The target is bone morphogenetic protein 1 from Oopsacas minuta.

Target sequence: MMIVGISVTTAATLTVEREVSRSHEQESVQKRETQGSGSNSSTNGLQGPIVYGYLIIYIKYAVGLSDTDGPGNLPDPYVVLNAYDRWGNLYIGQTSYVQGTVNPAWYEVFNFGTNYWSEVRIQVFDEDFFYWDDVMTPVGYLSLTPGYHYNYIFLTNGYGYVVFNYYLI

Starting minibinder: GIVRWKLNEEQAEAAFIIFILIALYPRMNEGERREAVRIIKRNLKKLPQPQRTYFRRELRKLGVTV

Predicted structure:
Amino acid sequence: MMIVGISVTTAATLTVEREVSRSHEQESVQKRETQGSGSNSSTNGLQGPIVYGYLIIYIKYAVGLSDTDGPGNLPDPYVVLNAYDRWGNLYIGQTSYVQGTVNPAWYEVFNFGTNYWSEVRIQVFDEDFFYWDDVMTPVGYLSLTPGYHYNYIFLTNGYGYVVFNYYLI
Amino acid sequence: GIVRWKLNEEQAEAAFIIFILIALYPRMNEGERREAVRIIKRNLKKLPQPQRTYFRRELRKLGVTV
């Protein structure tokens, strides 16, 4: 079978511009991805496929995070991105924290560069200036696929979600 | 190292687009490159000076002057 088509580069360029244009118009909440797939996929498939490519992640905001410190103590949330290559090396991205909110907005872009990527783990923490930082969410496992992934939703503990985009080429 | 920037929403989106187009640029044909440069120029105008300076340097490595 022969596949005849437009250059992948042209399609990717048009797709990126089109997807970005759509983000200005739409507010969409997608809550279904992590609850079933993350846990089950991780336990059954010990390995996500290794994807060689240039990885960029854009962490936007979260909605409805749980207040783990009890009444009257709003969290100071930040995101940790743990990106793994095929050899198990860890590359860490971390947002600033946002003071006193369960609906933080970060708008932080992370260019991880080119590598043989295996997965990205996403987790939200509550900043504590004096002692330890509390984990706010379970680990979200992102199995990487090539292309542009816009408004990808990562559900945390069933109460909230993190909105982010990534691109892998 | 990882490049990390904290921007406002419009600026972060612009930076994200430019990063992608720079990564794709070596794989583009001449027509695609011209269109990519137009999009890059449009999005560069949304960025503060340090980010514009960074991207201009990266683009010069590709033979592009903006």

All structures and effects on binding described here are computed predictions, not measurements.

## Mutant 1

The binder substitutions L7G, N8M and E32Q reduce predicted binding, so the starting design remains the incumbent, the best so far. In that design, L7 forms a backbone hydrogen bond with target Y107, N8 only grazes the same residue, and E32 hydrogen-bonds to target T10. The mutant cannot be placed reliably on the target. Glycine may loosen the backbone pairing, but the substitutions cannot be judged separately.

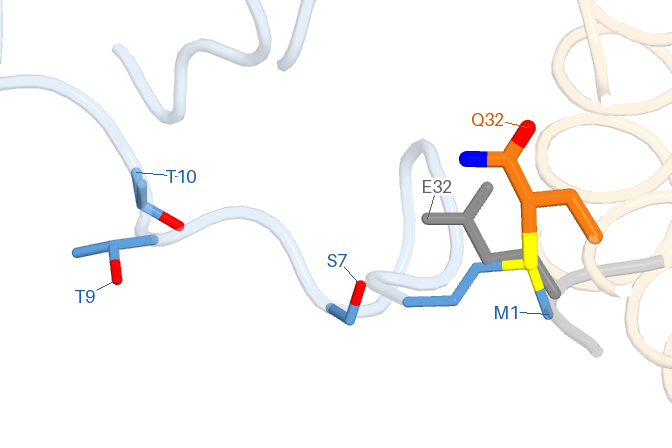
E32Q near target M1, S7, T9 and T10, with the old side chain gray, the new one orange and target residues blue. Throughout, dashed lines are the polar contacts of just the one model drawn; some don't hold up in repeat predictions, and the text doesn't count them.

## Mutant 2

With R4P, F19R and R42F, the binder ranks worse. No dependable pose emerges, but the old contacts suggest reasons. R4 and R42 form salt bridges with target E108 and E17, which neither replacement can make. Proline also suits a strand poorly, and F19R puts a charge where phenylalanine meets hydrophobic target I56 and V109.

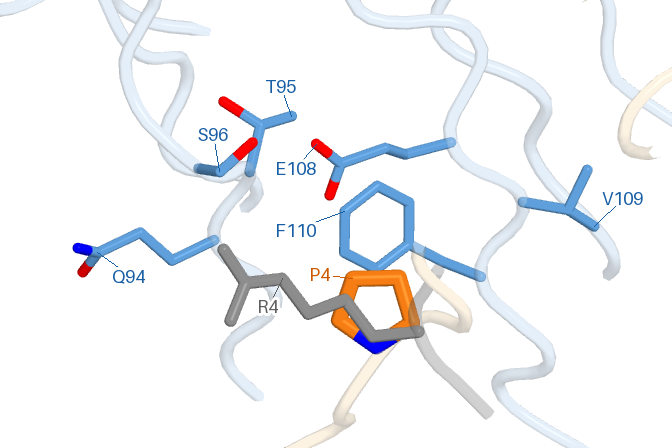
R4P beside target Q94, T95, E108 and F110.

## Mutant 3

R4L, L24N and E32D leave predicted binding about unchanged and are not kept. L4 still touches target E108 and F110 but loses the salt bridge and a hydrogen bond to the backbone of target Q94. Binder residue 24 trades target I169 for T13, and residue 32 trades target T9 and T10 for L14. A new salt bridge between binder E9 and target K60 may help offset the losses.

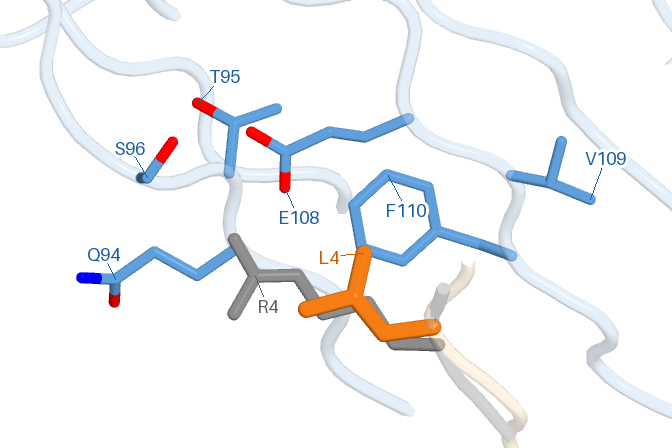
R4L with target Q94, T95, E108 and F110.

## Mutant 4

The mutant carrying G1D, E13D and L24A is predicted to bind better and becomes the incumbent. In the binder's first helix, the shorter D13 keeps glutamate's contacts with target V20 and H24 and adds hydrogen bonding to target Y58. A24 touches target T13 instead of I169, binder F16 gains target V109, and binder residue 1 stays marginal. The link to target Y58 is a plausible source of the gain, though E13D is not tested alone.

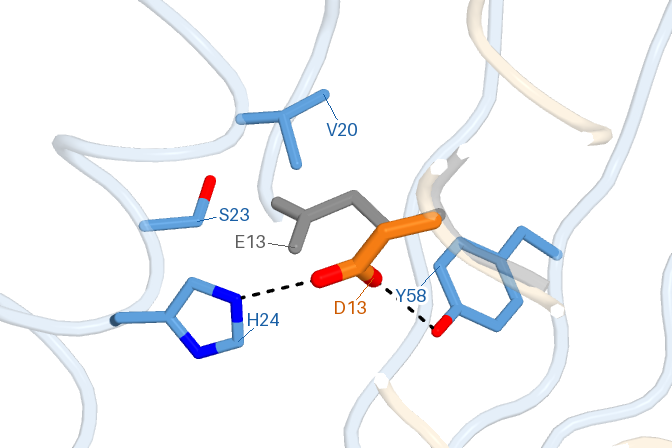
E13D among target V20, S23, H24 and Y58.

## Mutant 5

Adding W5M, Q51N and R52Q improves predicted binding, and all three are carried forward. M5 keeps tryptophan's backbone hydrogen bond to target V109, while positions 51 and 52, in the binder's third helix, make no lasting target contact before or after. Binder K6 gains target S96, but the first helix loses some packing against target T13 and V16. These contacts do not explain the improvement.

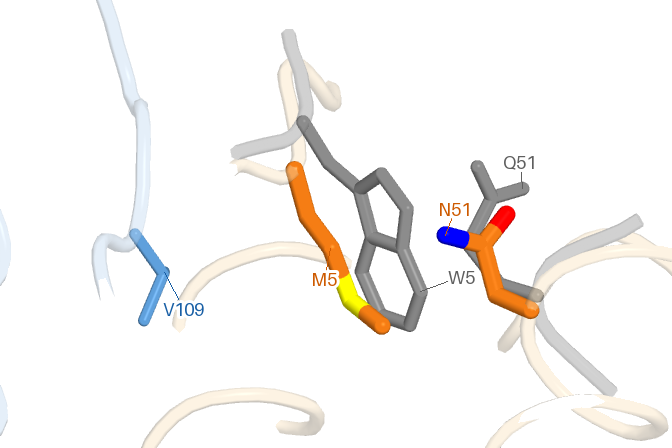
W5M and Q51N, with target V109.

## Mutant 6

F19Y alone makes a far poorer predicted binder. F19, in the binder's first helix, rests against target I56, V109 and N111, and with tyrosine there is no reliable pose. The only addition is a hydroxyl, which suggests that this site lacks either the room or a hydrogen-bonding partner for it.

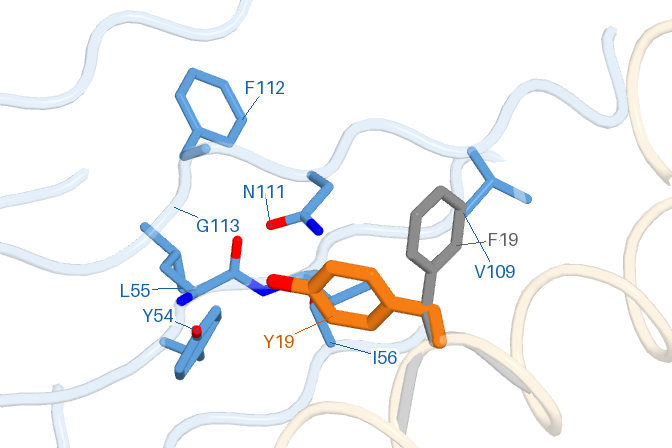
F19Y laid onto the incumbent's pose, near target Y54, I56, V109 and N111.

## Mutant 7

M5W, N8T and A24L come out far behind in the prediction. W5 keeps the backbone bond to target V109, T8 only brushes target Y107, and L24 reaches target V8 and I169. However, binder D13 loses its backbone hydrogen bond with target Y58, and binder F16 loses target V109. Restoring the bulkier starting residues at 5 and 24 may disturb how the first helix sits.

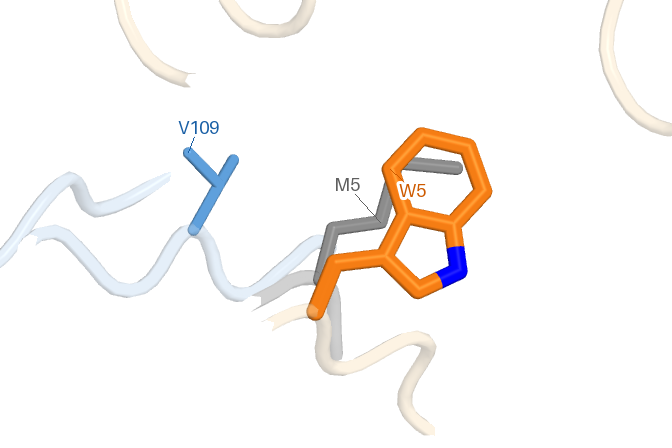
M5W next to target V109.

## Mutant 8

Together, V3I, F19Y and I39M rank far worse. In the incumbent, V3 pairs its backbone with target N111 and I39 has no persistent target contact. The mutant has no trustworthy pose. F19Y does comparable damage alone, so it could account for this result, which says little about the other substitutions.

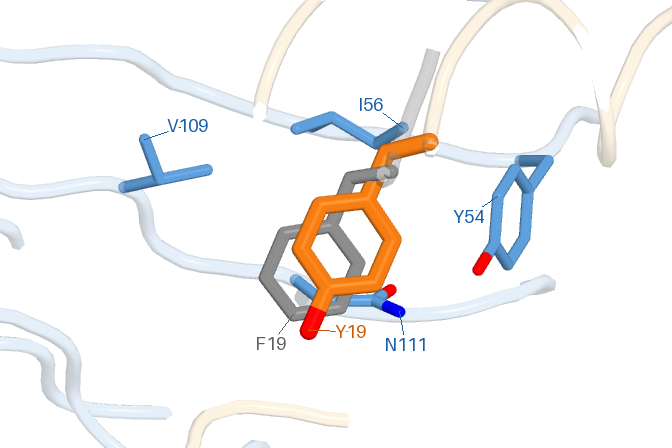
F19Y with target Y54, I56, V109 and N111.

## Mutant 9

R4A, E9F and A24L greatly reduce predicted binding. The mutant's placement is uncertain, leaving only the old contacts as clues. Alanine cannot reproduce the salt bridge from R4 to target E108, and phenylalanine lacks the polar side chain of E9, which hydrogen-bonds to target Y107. A24L again adds bulk where alanine only skims target Y167.

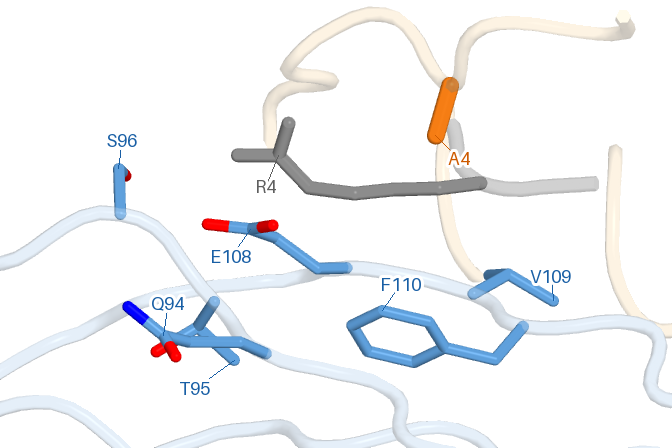
R4A laid onto the incumbent's pose, near target Q94, E108 and F110.

## Mutant 10

E35A comes out ahead in the prediction and joins the incumbent. Glutamate at this position in the binder's second helix has no stable target contact, whereas alanine sits against target L14. The pose shifts, and binder I17 gains target V16. A small nonpolar side chain probably lets the helix settle against the target's leucine more easily than a long, charged one does.

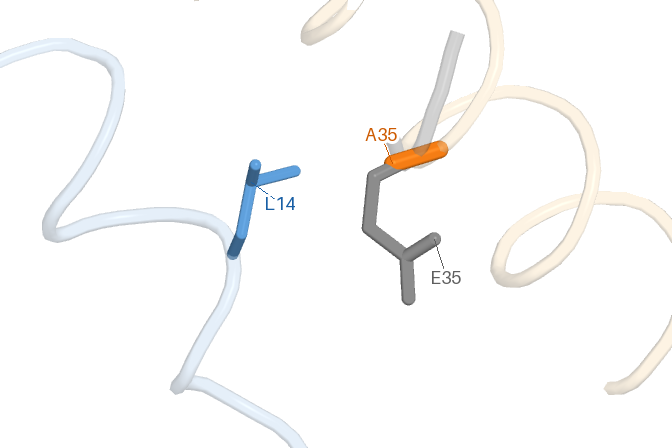
E35A beside target L14.

## Mutant 11

With D1Y, M5I and K6R, the design is predicted to bind worse. Y1 makes no lasting contact, and I5 loses the backbone bond to target V109. R6 bonds to the backbone of target Y97, giving up lysine's hydrogen bond to target S96 and salt bridge with target E108. Binder I2 also loses target Y91, I92 and F110, so the binder's strand appears to peel away.

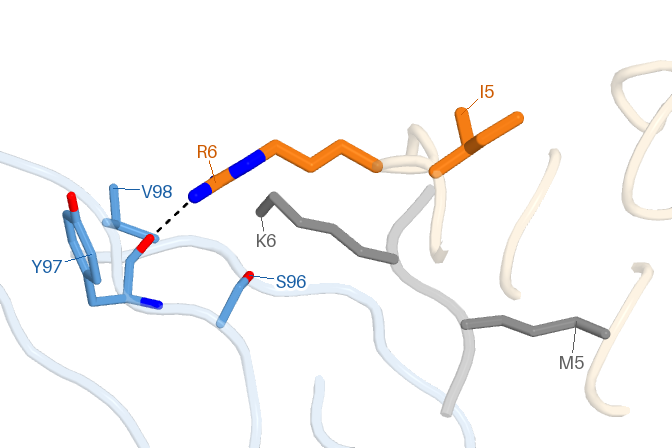
K6R and M5I, with the old binder laid onto the new pose, near target S96, Y97 and V98.

## Mutant 12

K6R, L7F and I17Y give a much poorer predicted binder. Here R6 keeps the salt bridge with target E108, though not the hydrogen bond to target S96, and F7 keeps the backbone bond to target Y107. Binder I17 nestles against target V16, E17 and V20, but Y17 finds no steady partner in the shifted pose. The ring may be too large to fit between the binder and target helices.

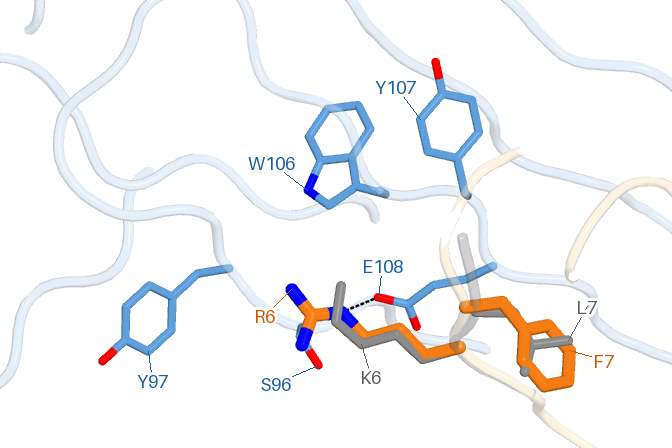
K6R and L7F near target S96, W106, Y107 and E108.

## Mutant 13

After I2G, M5E and E32G, predicted binding is sharply reduced. In the incumbent, I2 lies against target Y91, I92, F110 and F112, M5 pairs with target V109, and E32 engages target T10, A11 and L14. None of the replacements holds a contact, the pose moves, and binder V3 loses its backbone bond to target N111. Separate anchors seem to give way together.

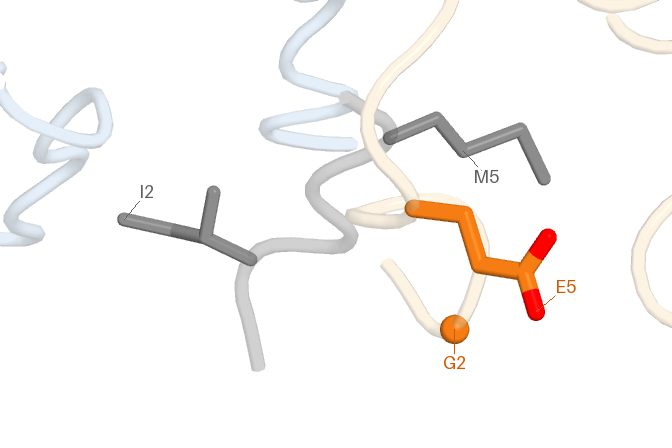
I2G and M5E, with the old binder laid onto the new pose and no target residue close enough to draw.

## Mutant 14

The single substitution F16L ranks far worse. From the binder's first helix, F16 reaches target V20, I56, Y58, V109, Y148, N165, Y166 and Y167. Leucine retains only target Y58, V109 and Y167, and binder D13 loses packing and a backbone hydrogen bond with target Y58. Being hydrophobic is apparently not enough: this pocket seems to need the breadth of an aromatic ring.

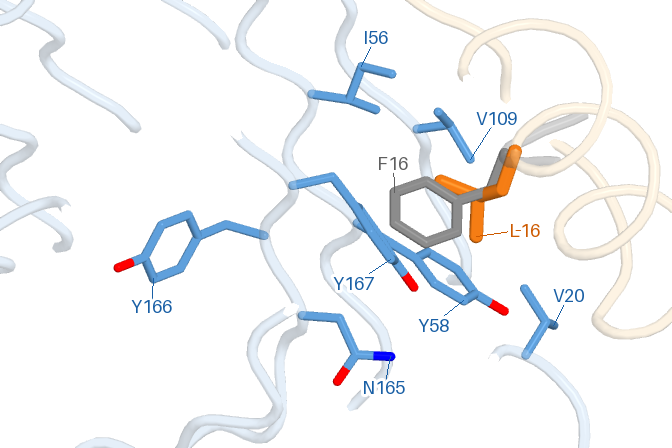
F16L among target V20, I56, Y58, V109 and Y167.

## Mutant 15

The combination of I2F, A12N and I39R is predicted to bind far worse. There is no dependable pose, but each substitution enlarges a residue already in contact. I2 meets the hydrophobic patch around target F110, A12 lies against target Y58 and Y107, and I39 now touches target E17. Crowding at any of these sites is a reasonable guess.

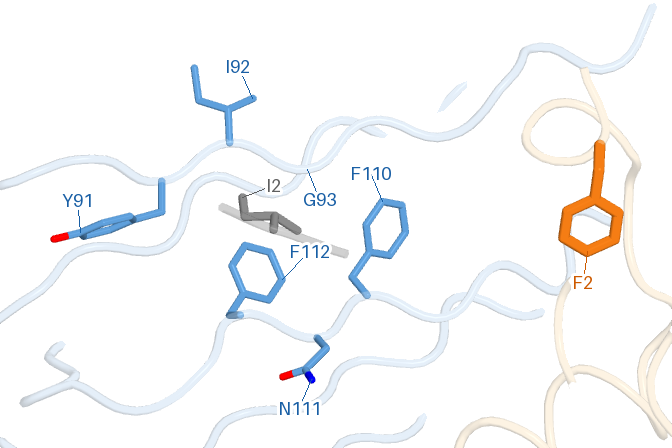
I2F laid onto the incumbent's pose, near target Y91, I92, F110 and F112.

## Mutant 16

R4K, R27K and R42M fall far behind in the prediction. K4 preserves arginine's contacts with target Q94, E108 and F110. K27 touches target I169 but no longer hydrogen-bonds to its backbone, M42 loses the salt bridge with target E17, and the pose shifts. The lost polar links at binder positions 27 and 42 are the likelier causes.

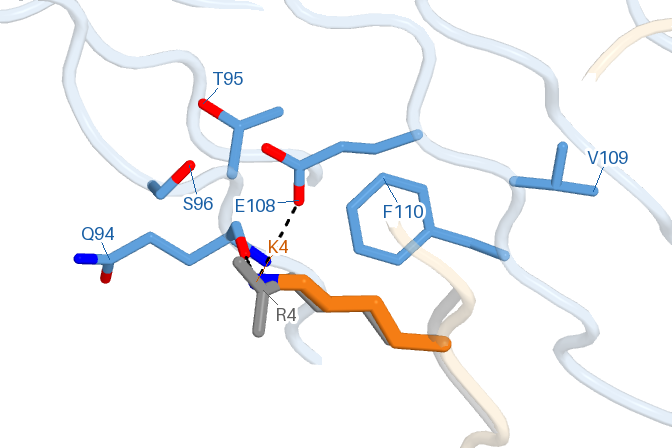
R4K beside target Q94, E108 and F110.

## Mutant 17

E9R ranks about level with the incumbent and is not adopted. Like glutamate, arginine hydrogen-bonds to target H24 and lies against target H24 and Y107. It removes a negative charge close to target E27 but loses a backbone hydrogen bond with target Y58, and these effects may cancel.

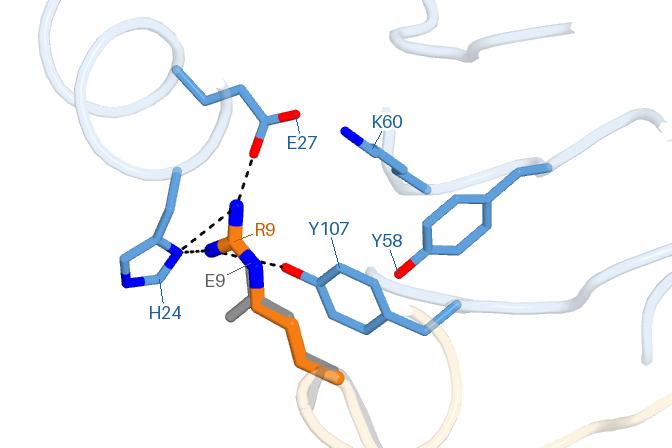
E9R near target H24, E27, Y58 and Y107.

## What the predictions favor

The best design is mutant 10, which carries G1D, W5M, E13D, L24A, E35A, Q51N and R52Q. It has a confidently modelled interface and is predicted to bind far better than the start.

Final sequence: DIVRMKLNEEQADAAFIIFILIAAYPRMNEGERRAAVRIIKRNLKKLPQPNQTYFRRELRKLGVTV

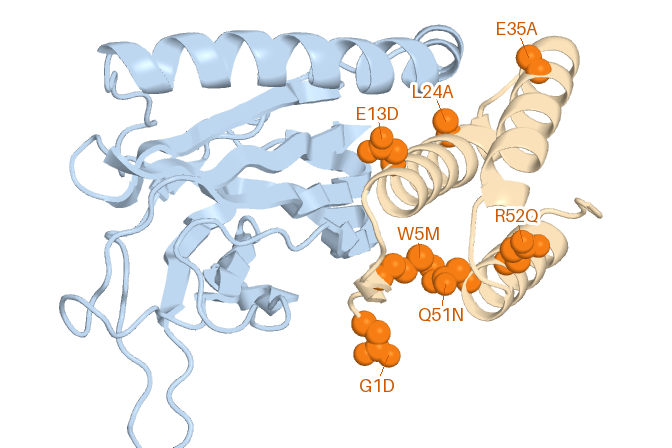
The final complex, with the target pale blue, the binder pale orange and side chains that differ from the start as orange spheres.

The predictions favor a binder whose residues 3, 5 and 7 pair through their backbones with target N111, V109 and Y107. Alongside them, binder I2 covers the hydrophobic patch around target F110, and binder R4 and K6 meet target E108, although leucine at 4 is tolerated in one combination.

The clearest evidence concerns the binder's first helix, where phenylalanine is favored at both 16 and 19: F16L and F19Y each cause a large predicted loss alone. Combined substitutions point more tentatively to small residues at 12 and 24, aspartate at 13 facing target H24 and Y58, and isoleucine at 17. Position 9 accepts either charge.

In the binder's second helix, alanine is favored over glutamate at 35, opposite target L14, and the salt bridge from R42 to target E17 looks worth keeping. Overall, the predictions argue against disrupting the strand pairing, adding bulk at closely fitted positions, and altering either central phenylalanine, even conservatively.